# Fitting a helical minibinder to the loops of a MIP18-like domain

The site posed a mixed chemical problem: acidic side chains, exposed backbone groups and hydrophobic patches lay side by side, mostly on loops. A binder had to cover the nonpolar surface while supplying partners for any polar groups it took away from water. The target was a MIP18 family-like domain-containing protein from Rhodothermales.

Target sequence, possibly one domain of the protein: MTTGQEVDDLSPLEEQIKAVMRSIYDPEIPVPIWDLGLIYGWTIQGAGEDQGSDVTVQMTLTAPNCPAAETLPVEVEQGVNALEGVRHVVIDLVFIPTYSMEMMSDEARLTLGFM

Starting minibinder, 79 residues: PPYSPDGAYVTLLRILTRLKRGGGEEDYEEIERQLRGMREAGLSKEEIRRVVEEIKEKMPDVMSDEMFERTMRMIDRLQ

A model of the two together, with the target as the first chain:
Amino acid sequence: MTTGQEVDDLSPLEEQIKAVMRSIYDPEIPVPIWDLGLIYGWTIQGAGEDQGSDVTVQMTLTAPNCPAAETLPVEVEQGVNALEGVRHVVIDLVFIPTYSMEMMSDEARLTLGFM
Amino acid sequence: PPYSPDGAYVTLLRILTRLKRGGGEEDYEEIERQLRGMREAGLSKEEIRRVVEEIKEKMPDVMSDEMFERTMRMIDRLQ
Repeated sequence: MTTGQEVDDLSPLEEQIKAVMRSIYDPEIPVPIWDLGLIYGWTIQGAGEDQGSDVTVQMTLTAPNCPAAETLPVEVEQGVNALEGVRHVVIDLVFIPTYSMEMMSDEARLTLGFM
Repeated sequence: PPYSPDGAYVTLLRILTRLKRGGGEEDYEEIERQLRGMREAGLSKEEIRRVVEEIKEKMPDVMSDEMFERTMRMIDRLQ
């Protein structure tokens, strides 16, 4: 599993996936879902190596019954699915580990009043 | 599924922001639903009060005094 919280080199596709995550904003809070720490990571499997990739994104929500559960996973799926070289996308909505502000960027913490 | 105090902060902040921008009673109904979910997940009333107090302190523009007082009364009524 690869996350943006791992600072190792990303492939060109993984850089594009990260850019998608940074382009999707919370419906009410003015920060990207990447910066909120809602994306735990992704896995990529080649479907015959040169025939496109299957991407599974592990993401969470700040609450189990969050109203955004109907919109954010769809936006993530659509954004990643639109990338060149992506064949299929699955969103795996997970709640472990439990959401924590340690997952936020410093910029998001500042916006939410914690710095 | 679990519900952390940090998740409670962000979730309530989201709903309060919508309420402040011209929401209505449906947003208070959502706040109540989330507060009950926090209790069911094991957050104590005191933990929930602290989350709401922190939002009021750190993000005062999203929660008027009236919204704060009403939300605190909703917490007091929780099982």

All structures and binding outcomes here are predictions drawn from modelled interfaces, not measurements.

The binder met the target mainly through its N-terminal loop and first helix. Each design was made from the baseline, meaning the best design up to that point.

## Helix 1 and the loop leading into it

The first design carried Arg14Tyr in helix 1. Arg14 had lain against the target's Asp26 and Glu28, forming a salt bridge with Asp26 and a hydrogen bond to Thr62. The mutation was predicted to weaken binding greatly, and no reliable pose emerged. A long, rigid, neutral side chain may have fitted poorly where arginine could bend toward the acidic loop.

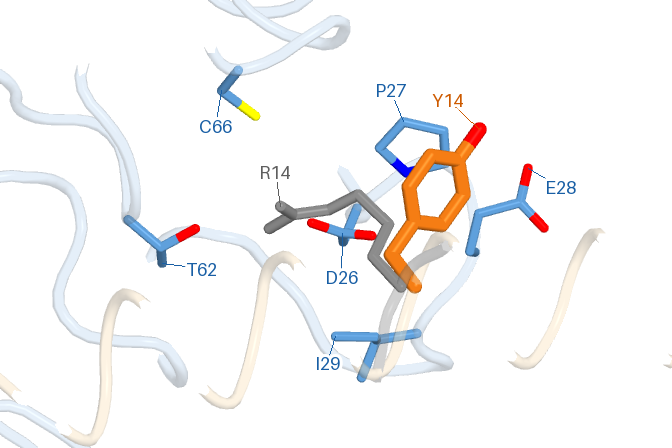
Arg14Tyr overlaid on the baseline pose, with the old side chain gray, the new one orange, and target residues including Asp26, Glu28 and Thr62 blue. Throughout, dashed lines are the polar contacts of just the one model drawn; the text counts only contacts that most of the models share.

Gly7Met added a side chain where helix 1 had only grazed the target's Thr62 and Tyr99. By the model, this design was far less likely to bind. It could not be placed with confidence, perhaps because the helix needed the room left by glycine to approach the target.

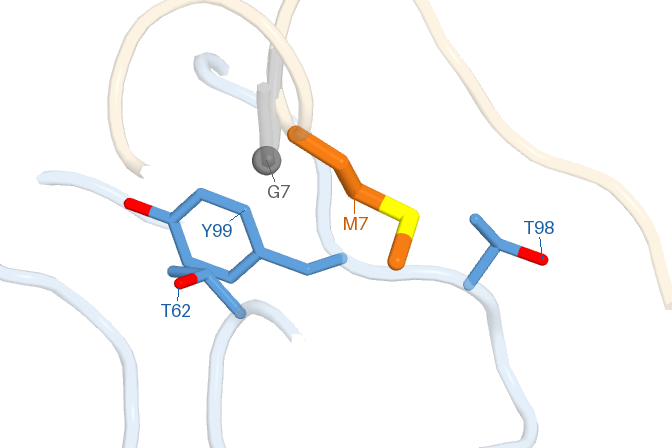
Gly7Met beside target residues Thr62, Thr98 and Tyr99.

Pro2Trp/Val10Thr changed a loop proline that brushed the target's Pro64, Phe95 and Thr98, and a helix valine that rested on its Thr62. Predicted binding weakened sharply, leaving no dependable pose. Either the bulky indole or a hydroxyl in largely nonpolar surroundings could have been responsible.

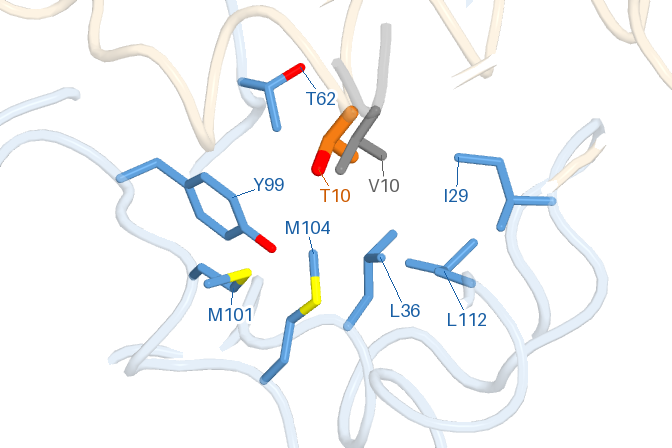
Val10Thr among target residues including Ile29, Thr62, Tyr99 and Leu112.

Thr11Ile/Arg14Lys altered the binder residues that hydrogen-bonded to the target's Thr62. Thr11 had also touched target Ala63, and Arg14 had paired with Asp26. The design was much less likely to bind, by the model, and its placement was uncertain. Lysine kept the charge, but losing the hydroxyl, the guanidinium or both may have disrupted the polar network.

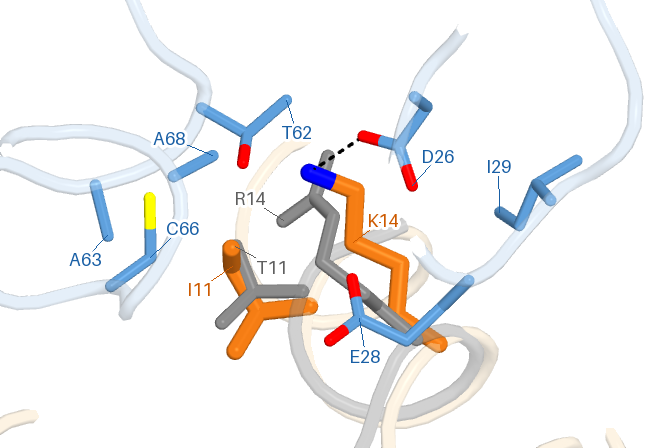
Thr11Ile/Arg14Lys near target residues Asp26, Glu28, Thr62 and Ala63.

## The flanks at target Glu28 and Pro67

Thr17Phe/Arg18Gly replaced residues farther along helix 1, both of which had leaned on the target's Glu28. The pair was predicted to weaken binding. Phe17 reached target Glu28, Ile29 and Pro30, while Gly18 hardly met Glu28. Losing a positive charge near the acidic loop, or loosening the helix with glycine, may have outweighed the added packing.

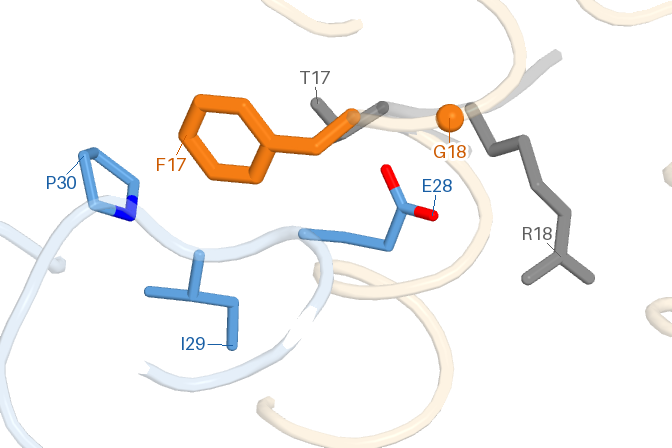
Thr17Phe/Arg18Gly with target residues Glu28, Ile29 and Pro30.

In helix 2, Glu30Phe put an aromatic ring in place of a glutamate that lay against the target's Pro67. The model judged this design less likely to bind. Phe30 covered target Asn65, Cys66 and Pro67, and binder Ile15 also reached Pro67, but binder Tyr3 left target Pro64. A gain at one edge may have been paid for at another.

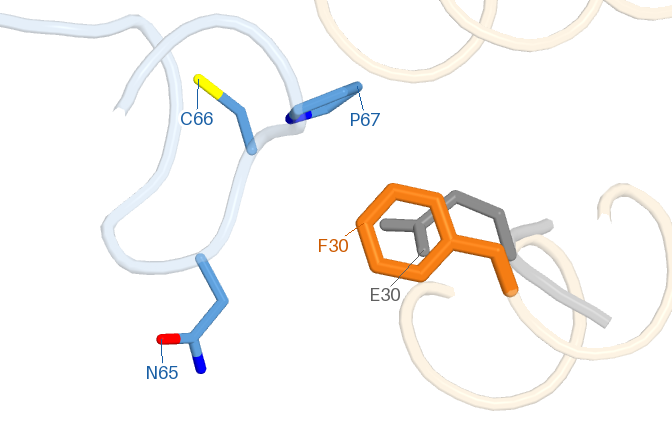
Glu30Phe with target residues Asn65, Cys66 and Pro67.

## The target backbone from Tyr99 to Met101

Ser4Pro/Asp6Lys, still made from the starting sequence, changed the entry to helix 1. Ser4 had hydrogen-bonded to the backbone of target Tyr99. Asp6 had lain along target residues 99 to 101, bonding to Ser100 and the Met101 backbone. The mutations were predicted to weaken binding severely. No trustworthy pose resulted, plausibly because neither new side chain could reproduce those hydrogen bonds.

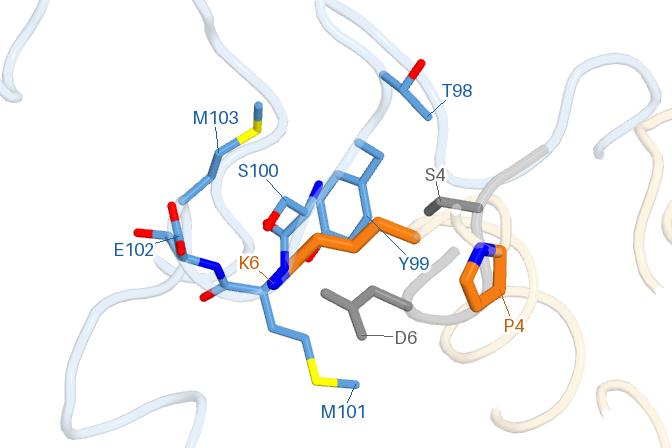
Ser4Pro/Asp6Lys overlaid on the baseline pose near target Tyr99, Ser100 and Met101.

Asp6Lys/Thr11Ile combined the same charge reversal, beside target Ser100 and Met101, with removal of the hydroxyl that bonded to target Thr62. Binding was far less likely, by the model, which found no convincing arrangement. Both mutations removed short polar side chains that probably helped position the helix, though their separate costs were unknown.

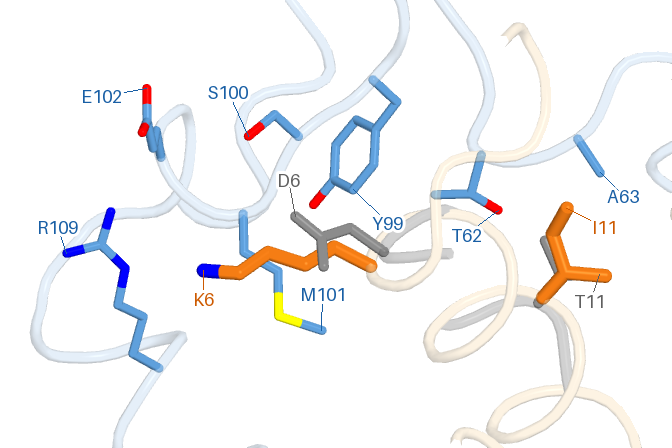
Asp6Lys/Thr11Ile overlaid on the baseline pose near target Thr62, Ala63, Ser100 and Met101.

## Between target Leu112 and the acidic loop

Tyr9Lys replaced a helix 1 ring that sat against the target's Met101 and Phe114 and hydrogen-bonded to its Leu112 backbone. The predicted weakening was large. Lys9 still touched Met101 and Phe114, but the hydrogen bond was gone, as was some packing by binder Tyr3, Asp6 and Glu30. A flexible, charged chain was probably a poor substitute on this hydrophobic patch.

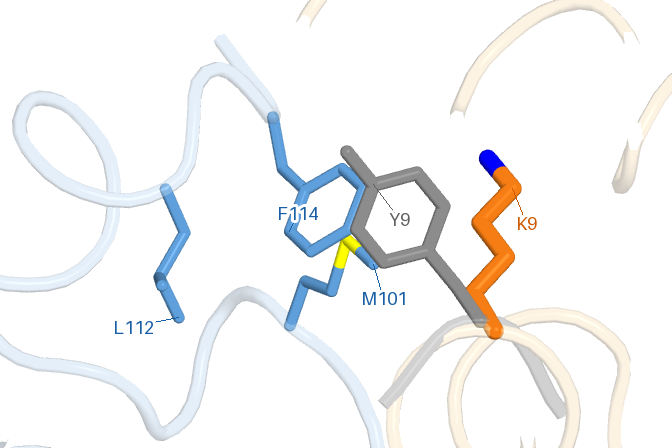
Tyr9Lys with target residues Met101, Leu112 and Phe114.

Arg14Lys was then tested alone, retaining the positive charge at the position that engaged target Asp26, Glu28 and Thr62. By the model, it was much less likely to bind. Lys14 preserved the Asp26 salt bridge and touched target Glu28 and Ile29, but made no hydrogen bond to Thr62. Charge alone seemed insufficient, and lysine may have lacked the flat shape of arginine's guanidinium.

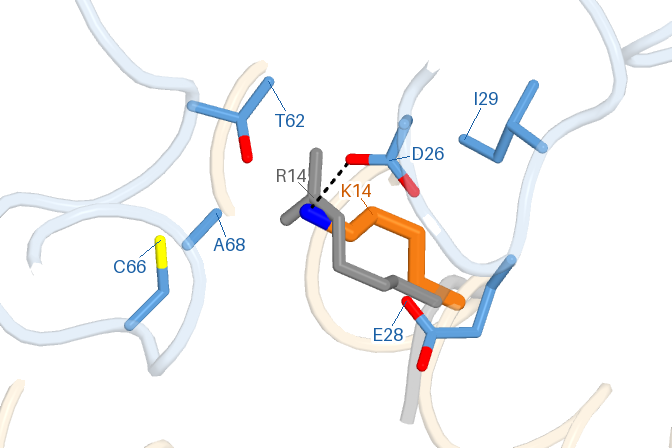
Arg14Lys near target residues Asp26, Glu28, Ile29 and Thr62.

Leu13Tyr/Lys58Glu changed a helix 1 leucine resting on target Leu112 and a helix 3 lysine touching target Gly113. Together they were predicted to weaken binding greatly, and the pose was unresolved. Tyrosine may have crowded the interface, or the added negative charge may have been unwelcome on an acidic target.

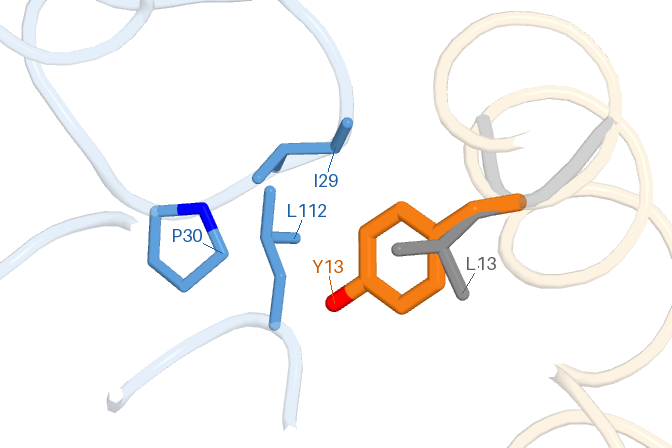
Leu13Tyr overlaid on the baseline pose with target Ile29, Pro30 and Leu112.

Arg14His exchanged the arginine that bridged target Asp26 and Thr62 for an imidazole. This design was more likely to bind, by the model, and became the baseline. His14 hydrogen-bonded to Asp26 and nestled against the target's Pro27, Glu28, Ile29 and Pro67. Binder Thr11 gained contact with target Cys66, and binder Ile15 with Pro67, although binder Asp6 lost its packing on Tyr99 and its bond to Ser100. The compact, flat ring probably let the helix settle against both target loops while still satisfying Asp26, offsetting the loss of the salt bridge and the Thr62 bond.

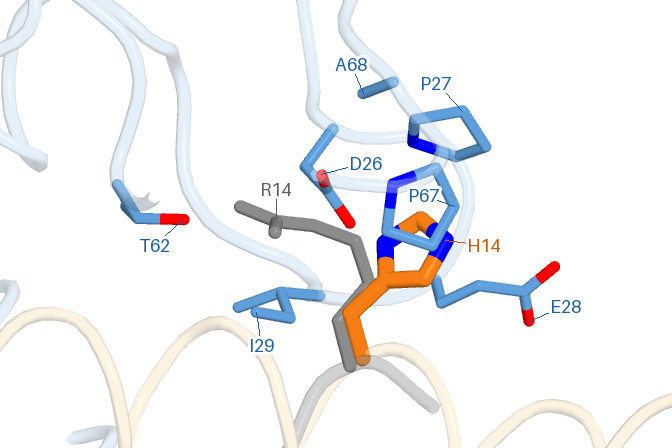
Arg14His among target residues including Asp26, Pro27, Glu28, Ile29 and Pro67.

With His14 in place, Thr11Phe/Leu13Phe enlarged two residues in the middle of helix 1. Thr11 had bonded to target Thr62 and touched Ala63 and Cys66, while Leu13 now lay against target Ile29. Predicted binding became far weaker, with no credible pose. The rings may have been too large for this close approach, and Phe11 also lacked the bonding hydroxyl.

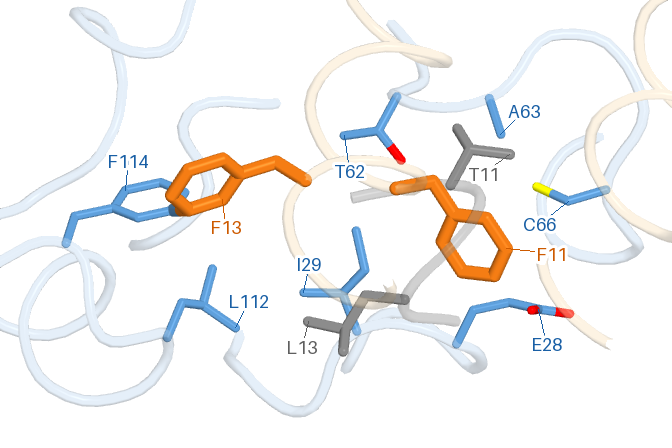
Thr11Phe/Leu13Phe near target residues Ile29, Thr62, Ala63, Cys66 and Leu112.

## Around the target loop from Thr62 to Pro67

Leu13Val/Glu30Trp shortened the side chain on target Ile29 and put an indole where glutamate had touched target Pro67. The pair was predicted to strengthen binding, and both mutations joined His14 in the baseline. Val13 contacted target Ile29 and Leu112, and Trp30 covered Cys66 and Pro67. Binder Val10 also reached Leu112, and binder Thr11 gained a hydrogen bond to the target's Ala63 backbone.

Valine may have allowed closer seating while tryptophan shielded the proline ring. Neither mutation was tested alone, however, and the earlier Glu30Phe result suggested that an aromatic at position 30 was no guarantee of a gain.

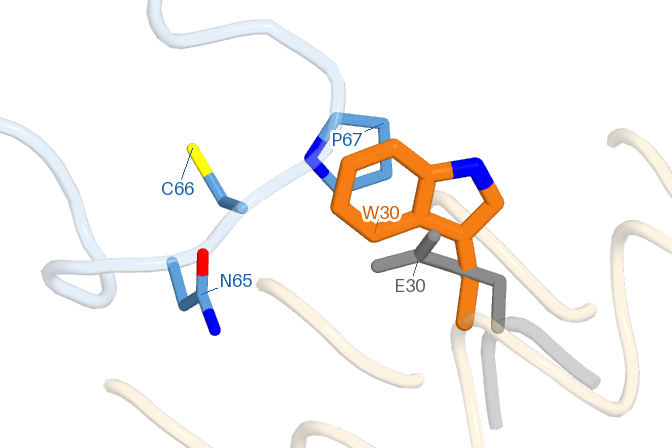
Glu30Trp with target residues Asn65, Cys66 and Pro67.

Pro2Ile/Tyr3Phe altered the N-terminal loop, where Pro2 now rested on target Thr98 and Tyr3 on target Ala63 and Pro64. By the model, binding was less likely. Phe3 kept the tyrosine's contacts and Ile2 moved to Pro64, but binder Pro1 left target Pro64 and Phe95, and Thr11 lost its bond to Ala63. Removing the proline may have relaxed a useful loop shape, though the missing tyrosine hydroxyl could also have mattered.

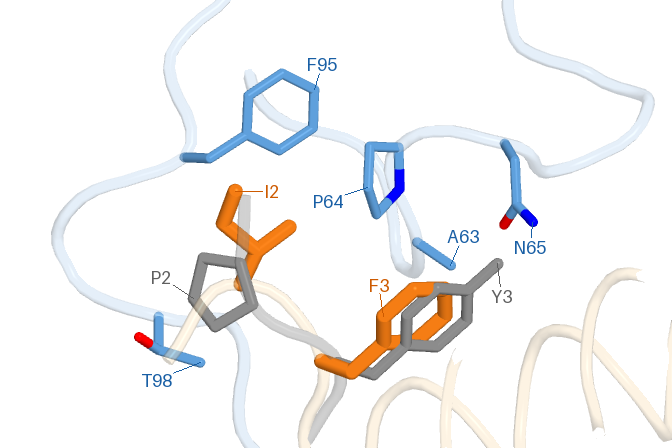
Pro2Ile/Tyr3Phe near target residues Ala63, Pro64, Phe95 and Thr98.

Ala8Ser/Arg18Val changed an alanine that skimmed target Thr62 and the arginine lying on target Glu28. The design was predicted to bind much more weakly and had no well-defined pose. Both replacements favor helices less than the originals, so helix 1 may have suffered, in addition to losing a charge near Glu28.

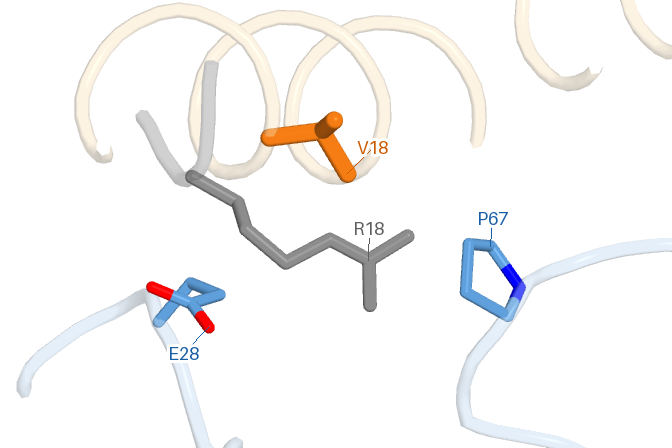
Arg18Val overlaid on the baseline pose with target Glu28 and Pro67.

## Contacts at target Tyr99, Leu112 and Glu28

Ser4Pro, now on its own, replaced the loop serine that hydrogen-bonded to the target's Tyr99 backbone. It left the binder far less likely to bind, by the model. Pro4 touched target Thr62, Ala63, Thr98 and Tyr99 but made no hydrogen bond. Binder Pro2 left Thr98, and binder Thr11 lost its Ala63 bond and Cys66 contact. The broader packing apparently could not compensate for a lost polar anchor and disturbed neighbors.

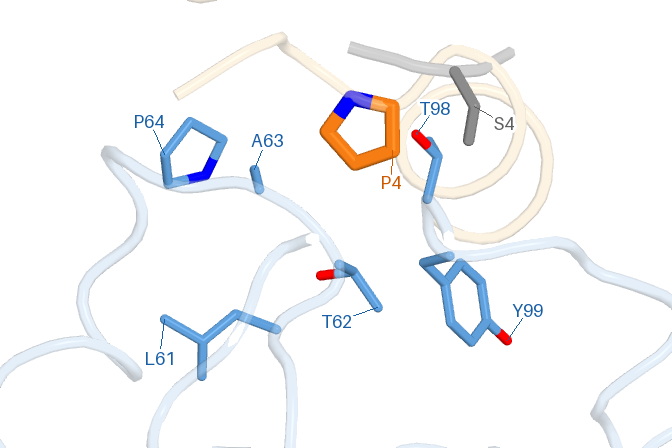
Ser4Pro near target residues Thr62, Ala63, Thr98 and Tyr99.

Tyr9Trp offered a larger aromatic where tyrosine lay against target Leu112 and Phe114 and bonded to the Leu112 backbone. This was predicted to weaken binding sharply, and the complex could not be modelled confidently. Taken with Tyr9Lys, the result suggested that the site favored a ring of tyrosine's size with a hydroxyl at its tip.

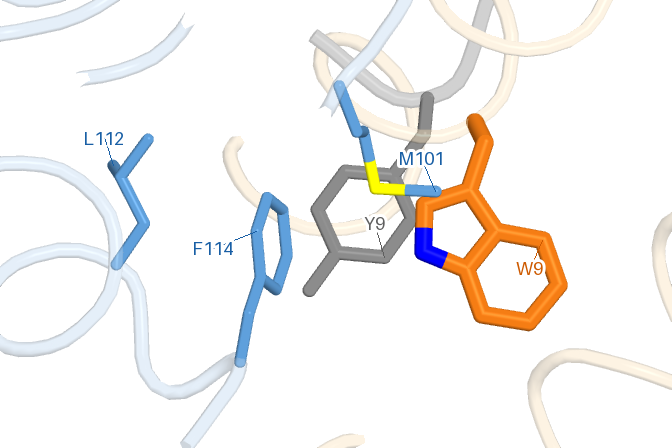
Tyr9Trp with target residues Met101, Leu112 and Phe114.

Ser4Pro/Arg18Met removed the serine bonded to target Tyr99 along with the arginine beside target Glu28. The model rated it much less likely to bind and gave no reliable placement. Ser4Pro alone had already caused a large predicted loss, so little could be inferred about methionine.

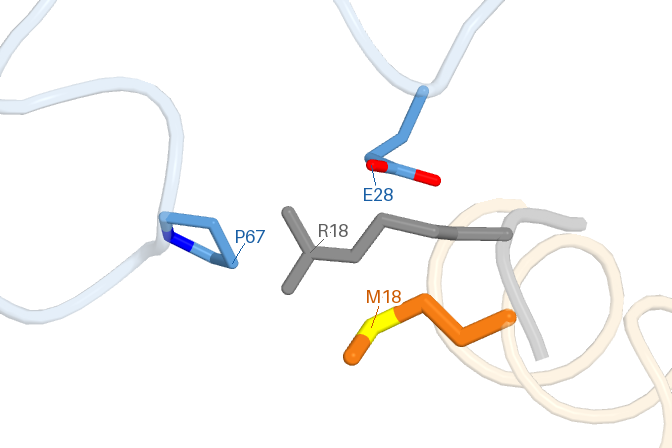
Arg18Met with target residues Glu28 and Pro67.

## The interface as a whole

The best design overall carried Leu13Val/Arg14His/Glu30Trp. By the model, it was far more likely to bind than the starting design, and its interface was predicted with confidence.

Final sequence: PPYSPDGAYVTLVHILTRLKRGGGEEDYEWIERQLRGMREAGLSKEEIRRVVEEIKEKMPDVMSDEMFERTMRMIDRLQ

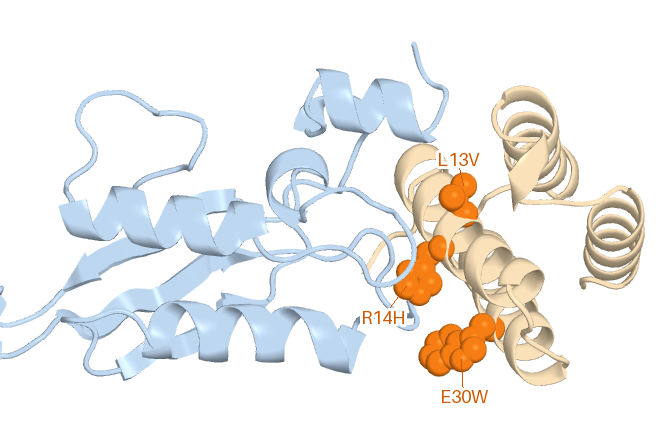
The whole final complex, with the target pale blue, the binder pale orange, and the Leu13Val, Arg14His and Glu30Trp side chains as orange spheres.

The predictions favored a closely seated first helix with compact side chains facing the target: Gly7, Val10, Thr11, Val13 and His14. At position 14, a small ring that could hydrogen-bond to target Asp26 and pack between the loops did better than arginine, while lysine and tyrosine did far worse. Val13 and Trp30 were favored as a pair, with valine on target Ile29 and Leu112 and the indole over target Cys66 and Pro67.

The favored designs also kept well-placed hydrogen bonds, mostly to the target's backbone: binder Ser4 to Tyr99, Asp6 to Met101, Tyr9 to Leu112, and Thr11 to Thr62. Single mutations supported serine at position 4 and tyrosine at position 9. The case for Asp6, Val10, Thr11, the N-terminal Pro2 and Tyr3, and Arg18 beside target Glu28 rested on combined mutations and was less certain.

The predictions disfavored added bulk at binder position 7, designs with large aromatics at 11 or 13, and trading the Ser4 or Tyr9 hydrogen bond for packing alone. Touching more of the target at one position was not enough, and the predicted gains came when the middle of helix 1 also fitted more fully.